Client: My target is a PepSY domain-containing protein from Pontibacillus, possibly just one domain of it: MNMKKAGITILVLAIMVFLFEHQKPVLSTSEAVIQTVKCLNDPPGDLGIQPMNIKVESLTSEHISKTHLVEKSGLWNNITNRREWEITLHFNGKHTTVIVDAYTGECVSVYGPLS

The starting design is an 86-residue minibinder: SLEEAYNKFKNYRFNYKGLSEEEIVDDNIIHSDLLKIMEGGPTLDKVNEAIDEVEEAIQESQDRPKLVEKLEELKSLLEEVKAALQ

Folding the sequences together gives this model.
């Protein structure tokens, strides 16, 4: 494949990815909070955290400290429309932040003390 | 008194019989946002802003009557705080 054909192919693929990714709906704020609770109760093994036992119906306004939809910067992130929910929960004076994928709710990372 | 009305709003009871998990979370998110508006103490301007916000949330939630019922309870508590400020 010559250099001109390779460049055009890459550009076309980038445009197609851009159009596809920008039509995907994001989770609502409440769905993101529910996914955050699921993540803390059944965390991916590679995060190395112990499961909690949080009931969604037991959450109060004092437990929900921050809900923020974050758009990632950079050319590749703009093409793929990468967004994440940043959910901070407050328990016993401690703040724990969970990052979930804005589209799937997949648990990405957990920061801060967990109890 | 103002302190009593404000504490009643802050300590709003969360018995959500018959609500879905999403409705419970939405009510708590809205309550949390209202508390942030009045952070540092309730003033008449802050309470009016909080009432405007809960009214907007009620308007947006008309397809969920049980959630609207809870948001109306929050609004009623804010109206008590407003009355105590006047």
């Amino acid at each position: 494949m010559n250099m001109k054909k390779a460049g055009i192919t890459i550009l076309v693929l980038a445009i197609m990815v851009f159009l596809f990714e920008h039509q995907k709906p994001v989770l609502s704020t409440s769905e993101a909070v529910i996914q955050t609770v699921k993540c803390l109760n059944d965390p991916p093994g590679d995060l190395g955290i112990q499961p909690m036992n949080i009931k969604v119906e037991s959450l109060t306004s004092e437990h929900i400290s921050k809900t923020h939809l974050v758009e990632k910067s950079g050319l590749w992130n703009n093409i793929t429309n990468r967004r994440e929910w940043e959910i901070t929960l407050h328990f016993n004076g401690k703040h724990t932040t969970v990052i979930v994928d804005a589209y799937t709710g997949e648990c990405v990372s957990v920061y801060g003390p967990l109890s | 008194s103002l302190e009593e009305a404000y504490n009643k709003f802050k300590n709003y009871r969360f018995n959500y019989k018959g609500l879905s998990e999403e409705e419970i979370v939405d009510d708590n998110i809205i309550h949390s946002d209202l508390l942030k508006i009045m952070e540092g103490g309730p003033t008449l301007d802050k309470v009016n802003e909080a009432i405007d916000e809960v009214e907007e949330a009620i308007q947006e939630s008309q397809d969920r009557p049980k959630l609207v019922e809870k948001l109306e309870e929050l609004k009623s508590l804010l109206e008590e705080v407003k009355a105590a400020l006047q």

How does it sit?

Consultant: It binds through its second helix in the model. Every structure and binding verdict here comes from computation, with no measurement behind it. The binder's V25 and I29 rest on a patch formed by the target's T29, S30, V33 and I64. Binder D26 hydrogen-bonds to target S30, while N28 and H31 bond to the target's 59–61 stretch. The binder's E21 and E22 lie near the target's E57 and E31, acid facing acid.

Client: What does E22V do to that starting baseline?

Consultant: The calculation has no real preference. Valine keeps the contact with target I34 and removes the like charge near E31, so that repulsion seems to cost little.

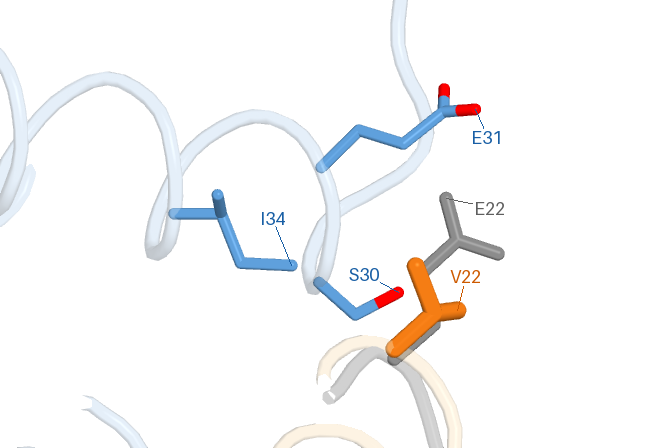
E22V beside target S30, E31 and I34, with the old side chain gray, the new one orange and target residues blue. The close-ups each come from a single predicted structure, whose polar contacts are dashed; the description keeps to bonds found in a majority of the models.

Client: And L35F?

Consultant: It is strongly disfavored by the calculation. Leucine only grazes target S61, yet phenylalanine leaves no reliable pose. That faint contact doesn't explain so large a drop.

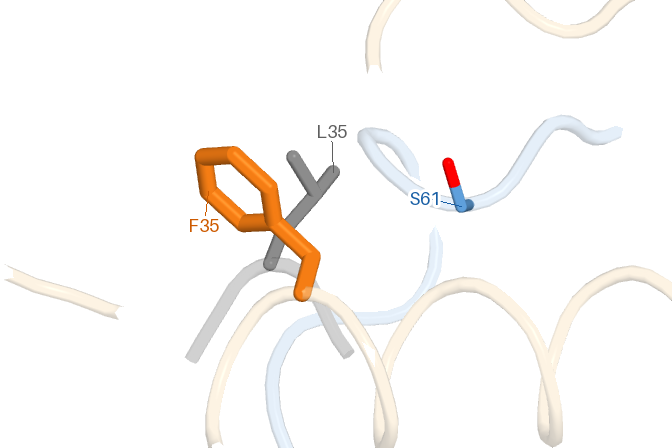
L35F near target S61.

Client: How does V25T fare?

Consultant: Predicted binding is about level. Threonine, shaped much like valine, still meets target S30 and V33. Elsewhere, binder N28 gains contact with S61, while E22 loses target I34 and I29 loses target I64.

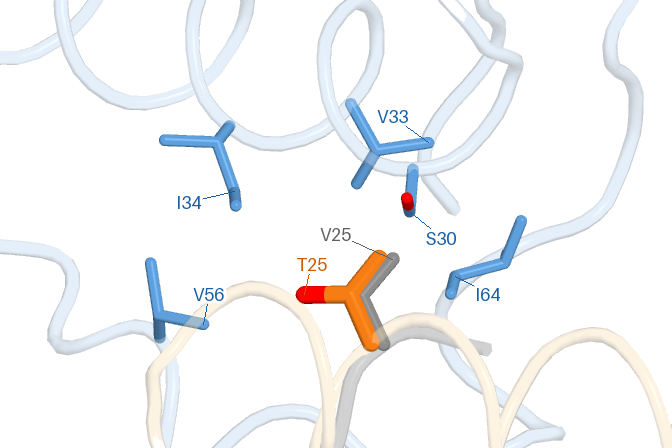
V25T with target S30, V33, I34, V56 and I64.

Client: What about E21R?

Consultant: It is neither favored nor disfavored. Arginine keeps target V56, adds I34 and turns the repulsion with E57 into a salt bridge, though binder I24 loses its E57 contact. Exposed salt bridges often gain little, because water competes for both charges.

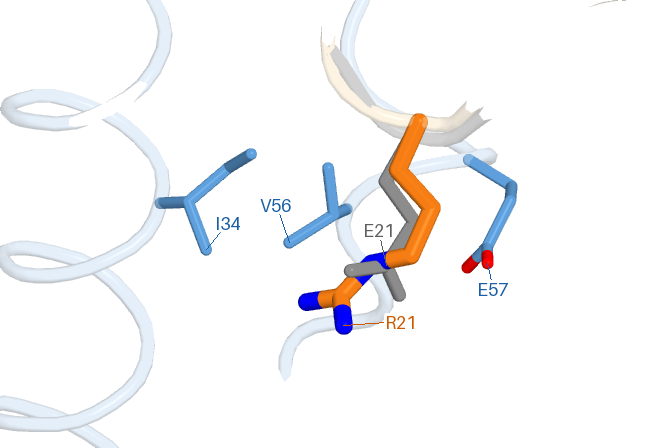
E21R with target I34, V56 and E57.

Client: What happens with I29A?

Consultant: Expect a much weaker binder. Isoleucine lies against target T29, S30 and I64, and with alanine no dependable pose emerges. A lone methyl group probably leaves that patch unfilled.

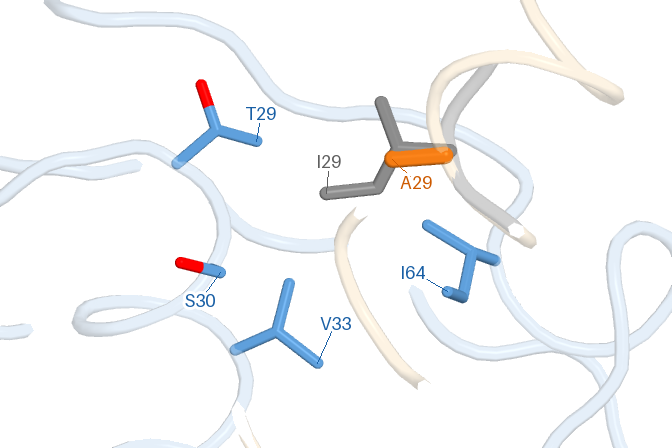
I29A with target T29, S30, V33 and I64.

Client: And E21S?

Consultant: The calculation disfavors it. Glutamate leans on target V56, whereas the serine variant has no trustworthy placement. Serine may be too small to supply that contact, even though it removes the like charge near E57.

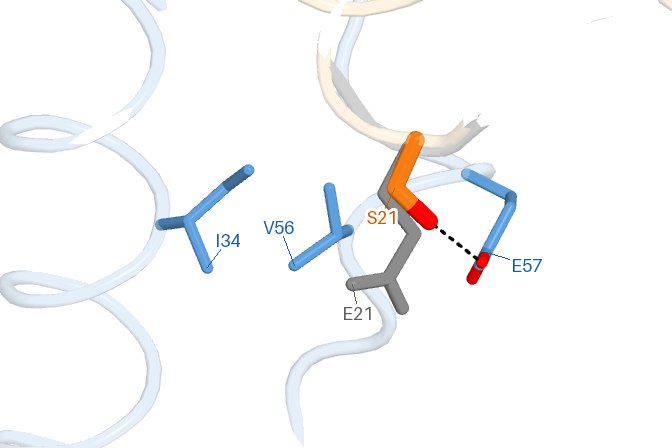
E21S with target I34, V56 and E57.

Client: What does I29E give?

Consultant: A far weaker binder is expected, again with no reliable pose. Replacing isoleucine against target T29, S30 and I64 with a carboxylate would mean partly burying a charge, which is likely costly.

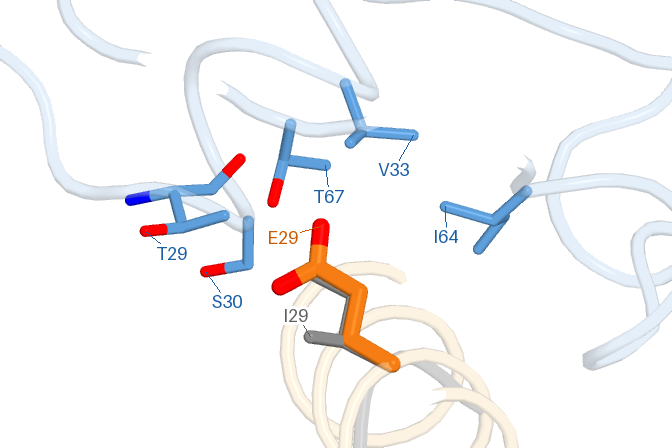
I29E laid onto the earlier design's pose, with target T29, S30, V33, I64 and T67.

Client: How about N28L?

Consultant: This substitution is favored by the calculation and enters the baseline. Asparagine hydrogen-bonds to the backbone of target L59 and S61 and touches T60. Leucine gives up those bonds and nestles against L59, T60 and I64, while binder I24 loses target E57. Covering nonpolar surface appears to be worth more here than the polar bonds.

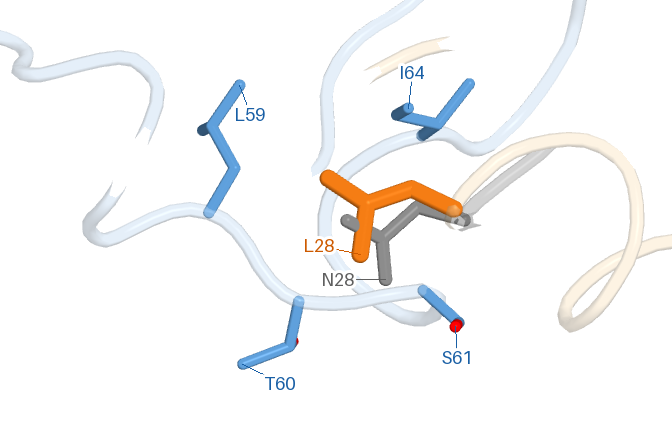
N28L with target L59, T60, S61 and I64.

Client: With that in place, what does H31R do?

Consultant: The variant is expected to be a weaker binder. Histidine both rests on target S61 and hydrogen-bonds to it, while arginine hardly reaches it. The compact ring probably presents its polar group better than a long, flexible chain does.

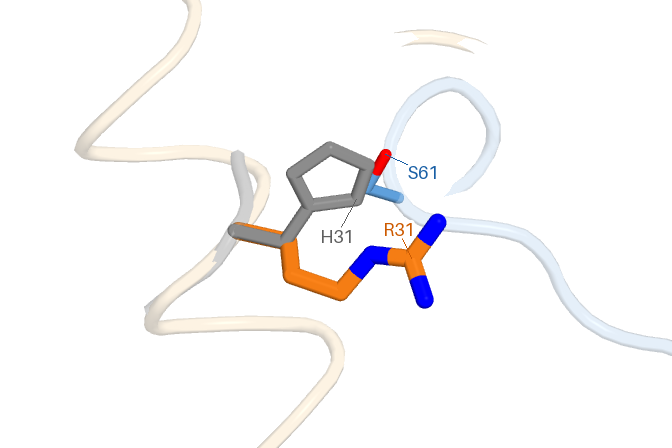
H31R near target S61.

Client: And I29L?

Consultant: It is expected to be a stronger binder, and becomes the baseline. In the previous baseline, isoleucine touches target T29 and S30; leucine also reaches I64, perhaps because it branches farther from the backbone. Binder I24 regains target E57, although S32 loses its contact with S61 and K36 its bond to the S65 backbone.

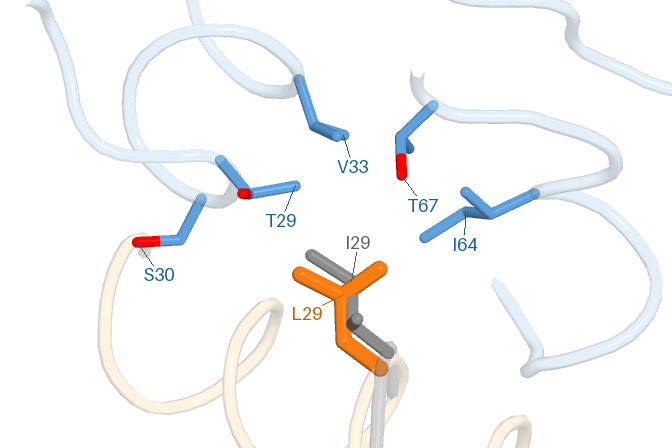
I29L with target T29, S30, V33, I64 and T67.

Client: What does E22V do on this baseline?

Consultant: Once more, the calculation is indifferent. Valine trades the like charge near target E31 for a contact with I34, to no clear benefit, so E22 stays.

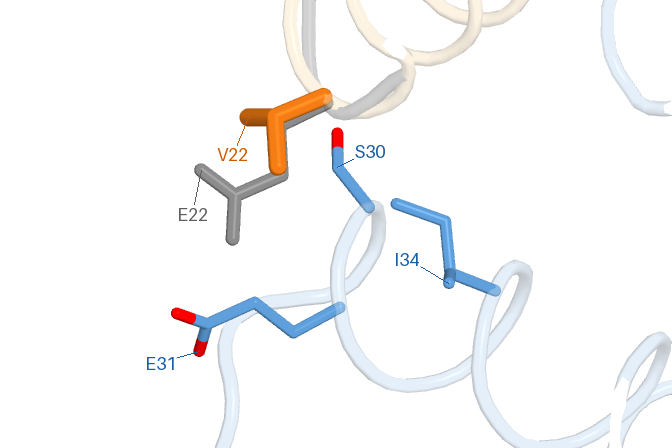
E22V with target S30, E31 and I34.

Client: What about I24R?

Consultant: It comes out disfavored. Arginine keeps isoleucine's contacts with target V56 and E57 and adds a hydrogen bond to the E57 backbone. Binder K36 recovers its bond to target S65, but E21 loses target I34. The contacts don't settle the cause, though a compact hydrophobic group may suit V56 better.

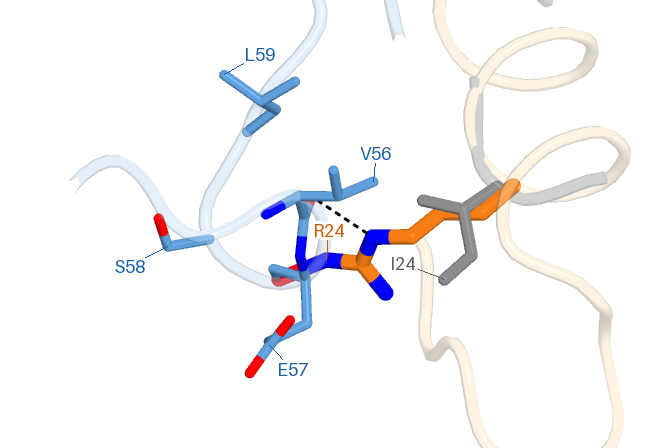
I24R with target V56, E57, S58 and L59.

Client: And V25F?

Consultant: The calculation disfavors it heavily. Valine fits against target S30, V33 and I34, but phenylalanine yields no credible pose. The ring is probably too bulky for that space.

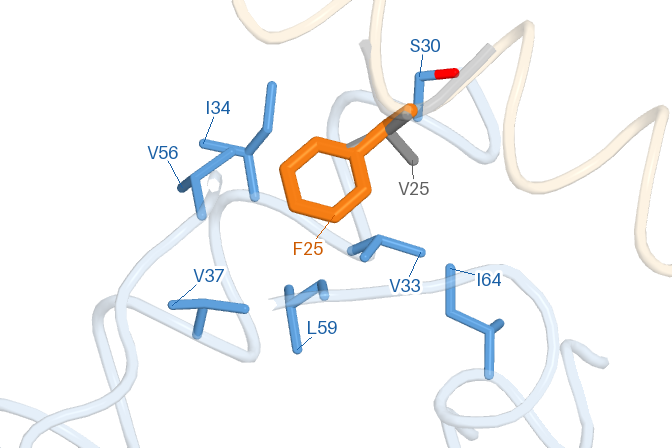
V25F among target residues including S30, V33, I34, V56 and I64.

Client: How does D26L turn out?

Consultant: Weaker binding is expected. Aspartate accepts a hydrogen bond from target S30, while leucine can only lie against it. Binder E22 picks up a bond to S30 instead, which apparently doesn't make up the loss.

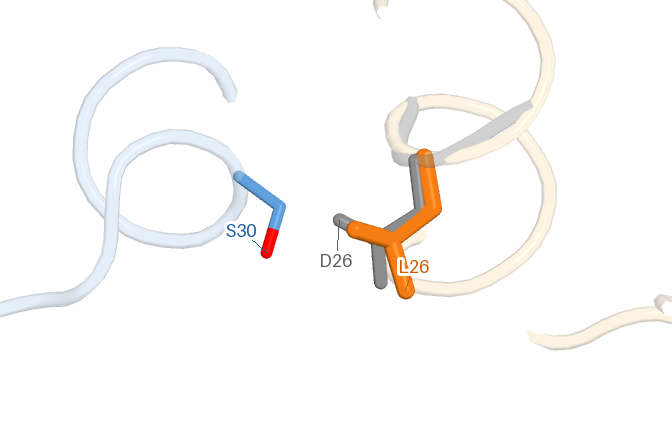
D26L beside target S30.

Client: What about V25I?

Consultant: Expected binding hardly moves. Isoleucine keeps target S30 and V33, drops I34 and reaches V56 and I64. Taken with threonine and phenylalanine, this suggests the site accepts modest, beta-branched side chains without rewarding the extra carbon.

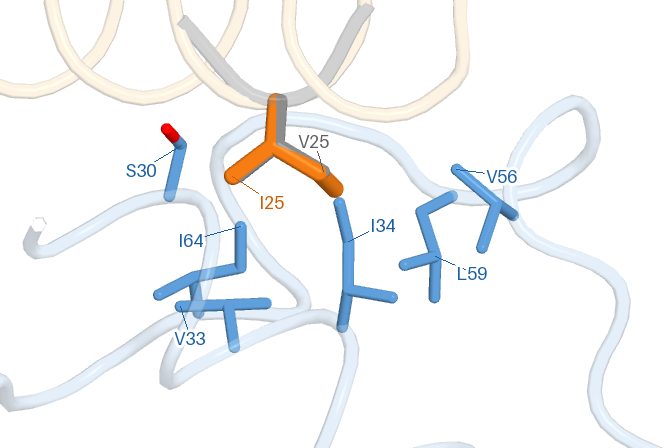
V25I with target S30, V33, I34, V56, L59 and I64.

Client: And going back with L28N?

Consultant: That is expected to be a much weaker binder. Leucine's packing against target L59, T60, S61 and I64 gives way to backbone bonds with L59 and S61 and a contact with T60. Binder S32 regains target S61, yet the result reinforces the inference that nonpolar packing matters more at position 28.

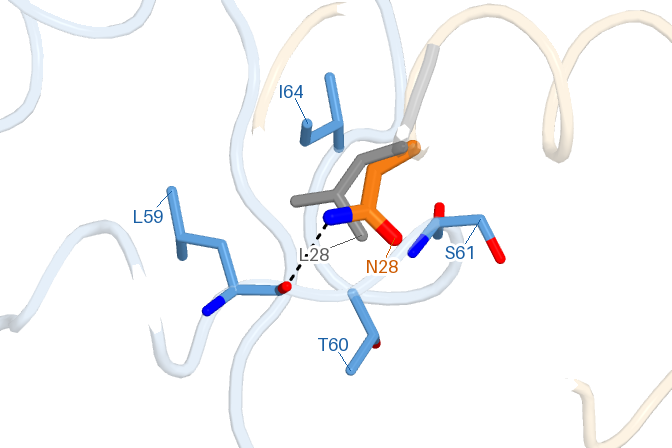
L28N with target L59, T60, S61 and I64.

Client: What does Y16P do?

Consultant: The calculation favors it, so it joins the baseline. From its binder loop, tyrosine only brushes target E57, whereas proline sits against it. Proline also restricts the backbone, which may help hold the loop in position.

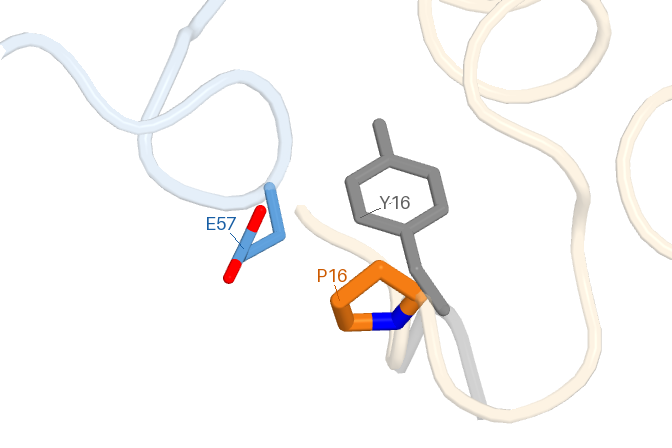
Y16P beside target E57.

Client: And E21D?

Consultant: It is expected to bind about as well as the baseline. Aspartate retains the contacts with target I34 and V56 and the like charge near E57. Since glutamate, aspartate and arginine all serve and serine doesn't, reaching that surface seems to matter more than the sign of the charge.

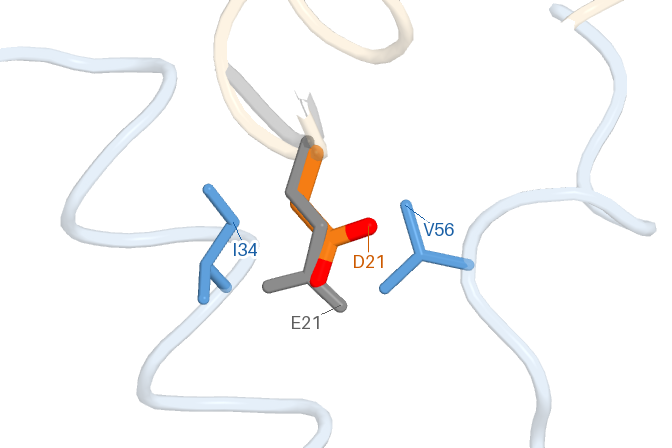
E21D with target I34 and V56.

Client: What about R13G?

Consultant: It is sharply disfavored by the calculation. Arginine extends from a binder loop to rest on target T60. Glycine makes no consistent contact, and the binder adopts a different pose. The lost contact, a looser loop or both could be responsible.

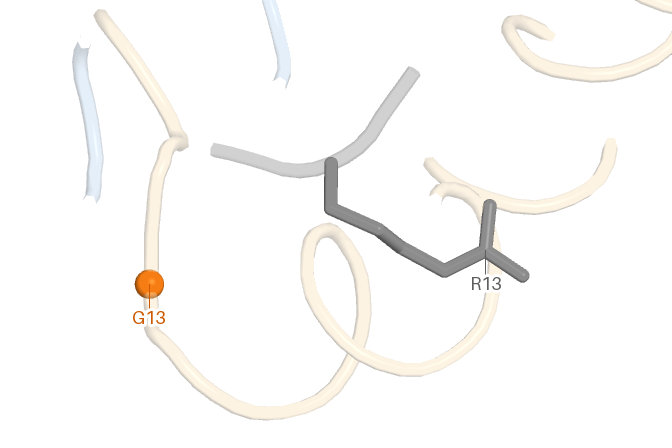
R13G, with the old binder laid onto the new pose and no target residue close enough to draw.

Client: Which design is best overall?

Consultant: The one carrying N28L, I29L and Y16P. It is expected to be a much stronger binder than the start, and its interface is modelled with confidence: SLEEAYNKFKNYRFNPKGLSEEEIVDDLLIHSDLLKIMEGGPTLDKVNEAIDEVEEAIQESQDRPKLVEKLEELKSLLEEVKAALQ

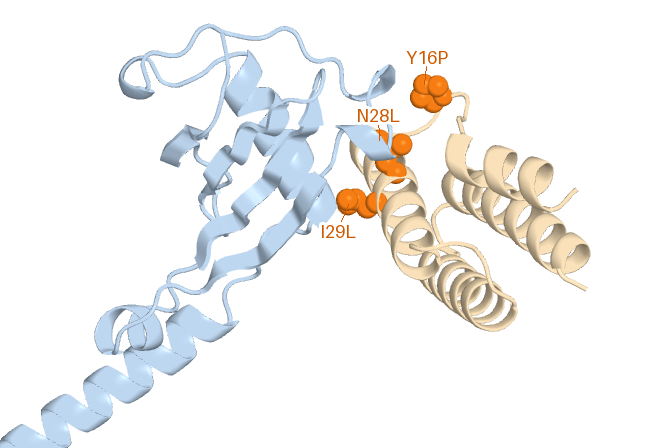
The final complex, with the target pale blue, the binder pale orange and side chains that differ from the start as orange spheres.

Client: So what does this target want from a binder?

Consultant: The predictions favor a helix with a well-fitted aliphatic center. Leucines at binder positions 28 and 29 cover target L59, T60, I64, T29 and S30. Position 25 takes a modest, branched side chain against S30 and V33, and isoleucine at 24 suits V56 and E57.

Around that center, they favor binder D26 and H31 for hydrogen bonds to target S30 and S61, with P16 and R13 in the loop resting on target E57 and T60. Position 21 accepts either charge if it reaches target V56, and removing the like charge there or at 22 brings no predicted gain.

The calculations argue against phenylalanine at binder positions 25 or 35, alanine or glutamate at 29, asparagine at 28 and glycine at 13. Less severely, they disfavor serine at 21, arginine at 24 or 31, and leucine at 26.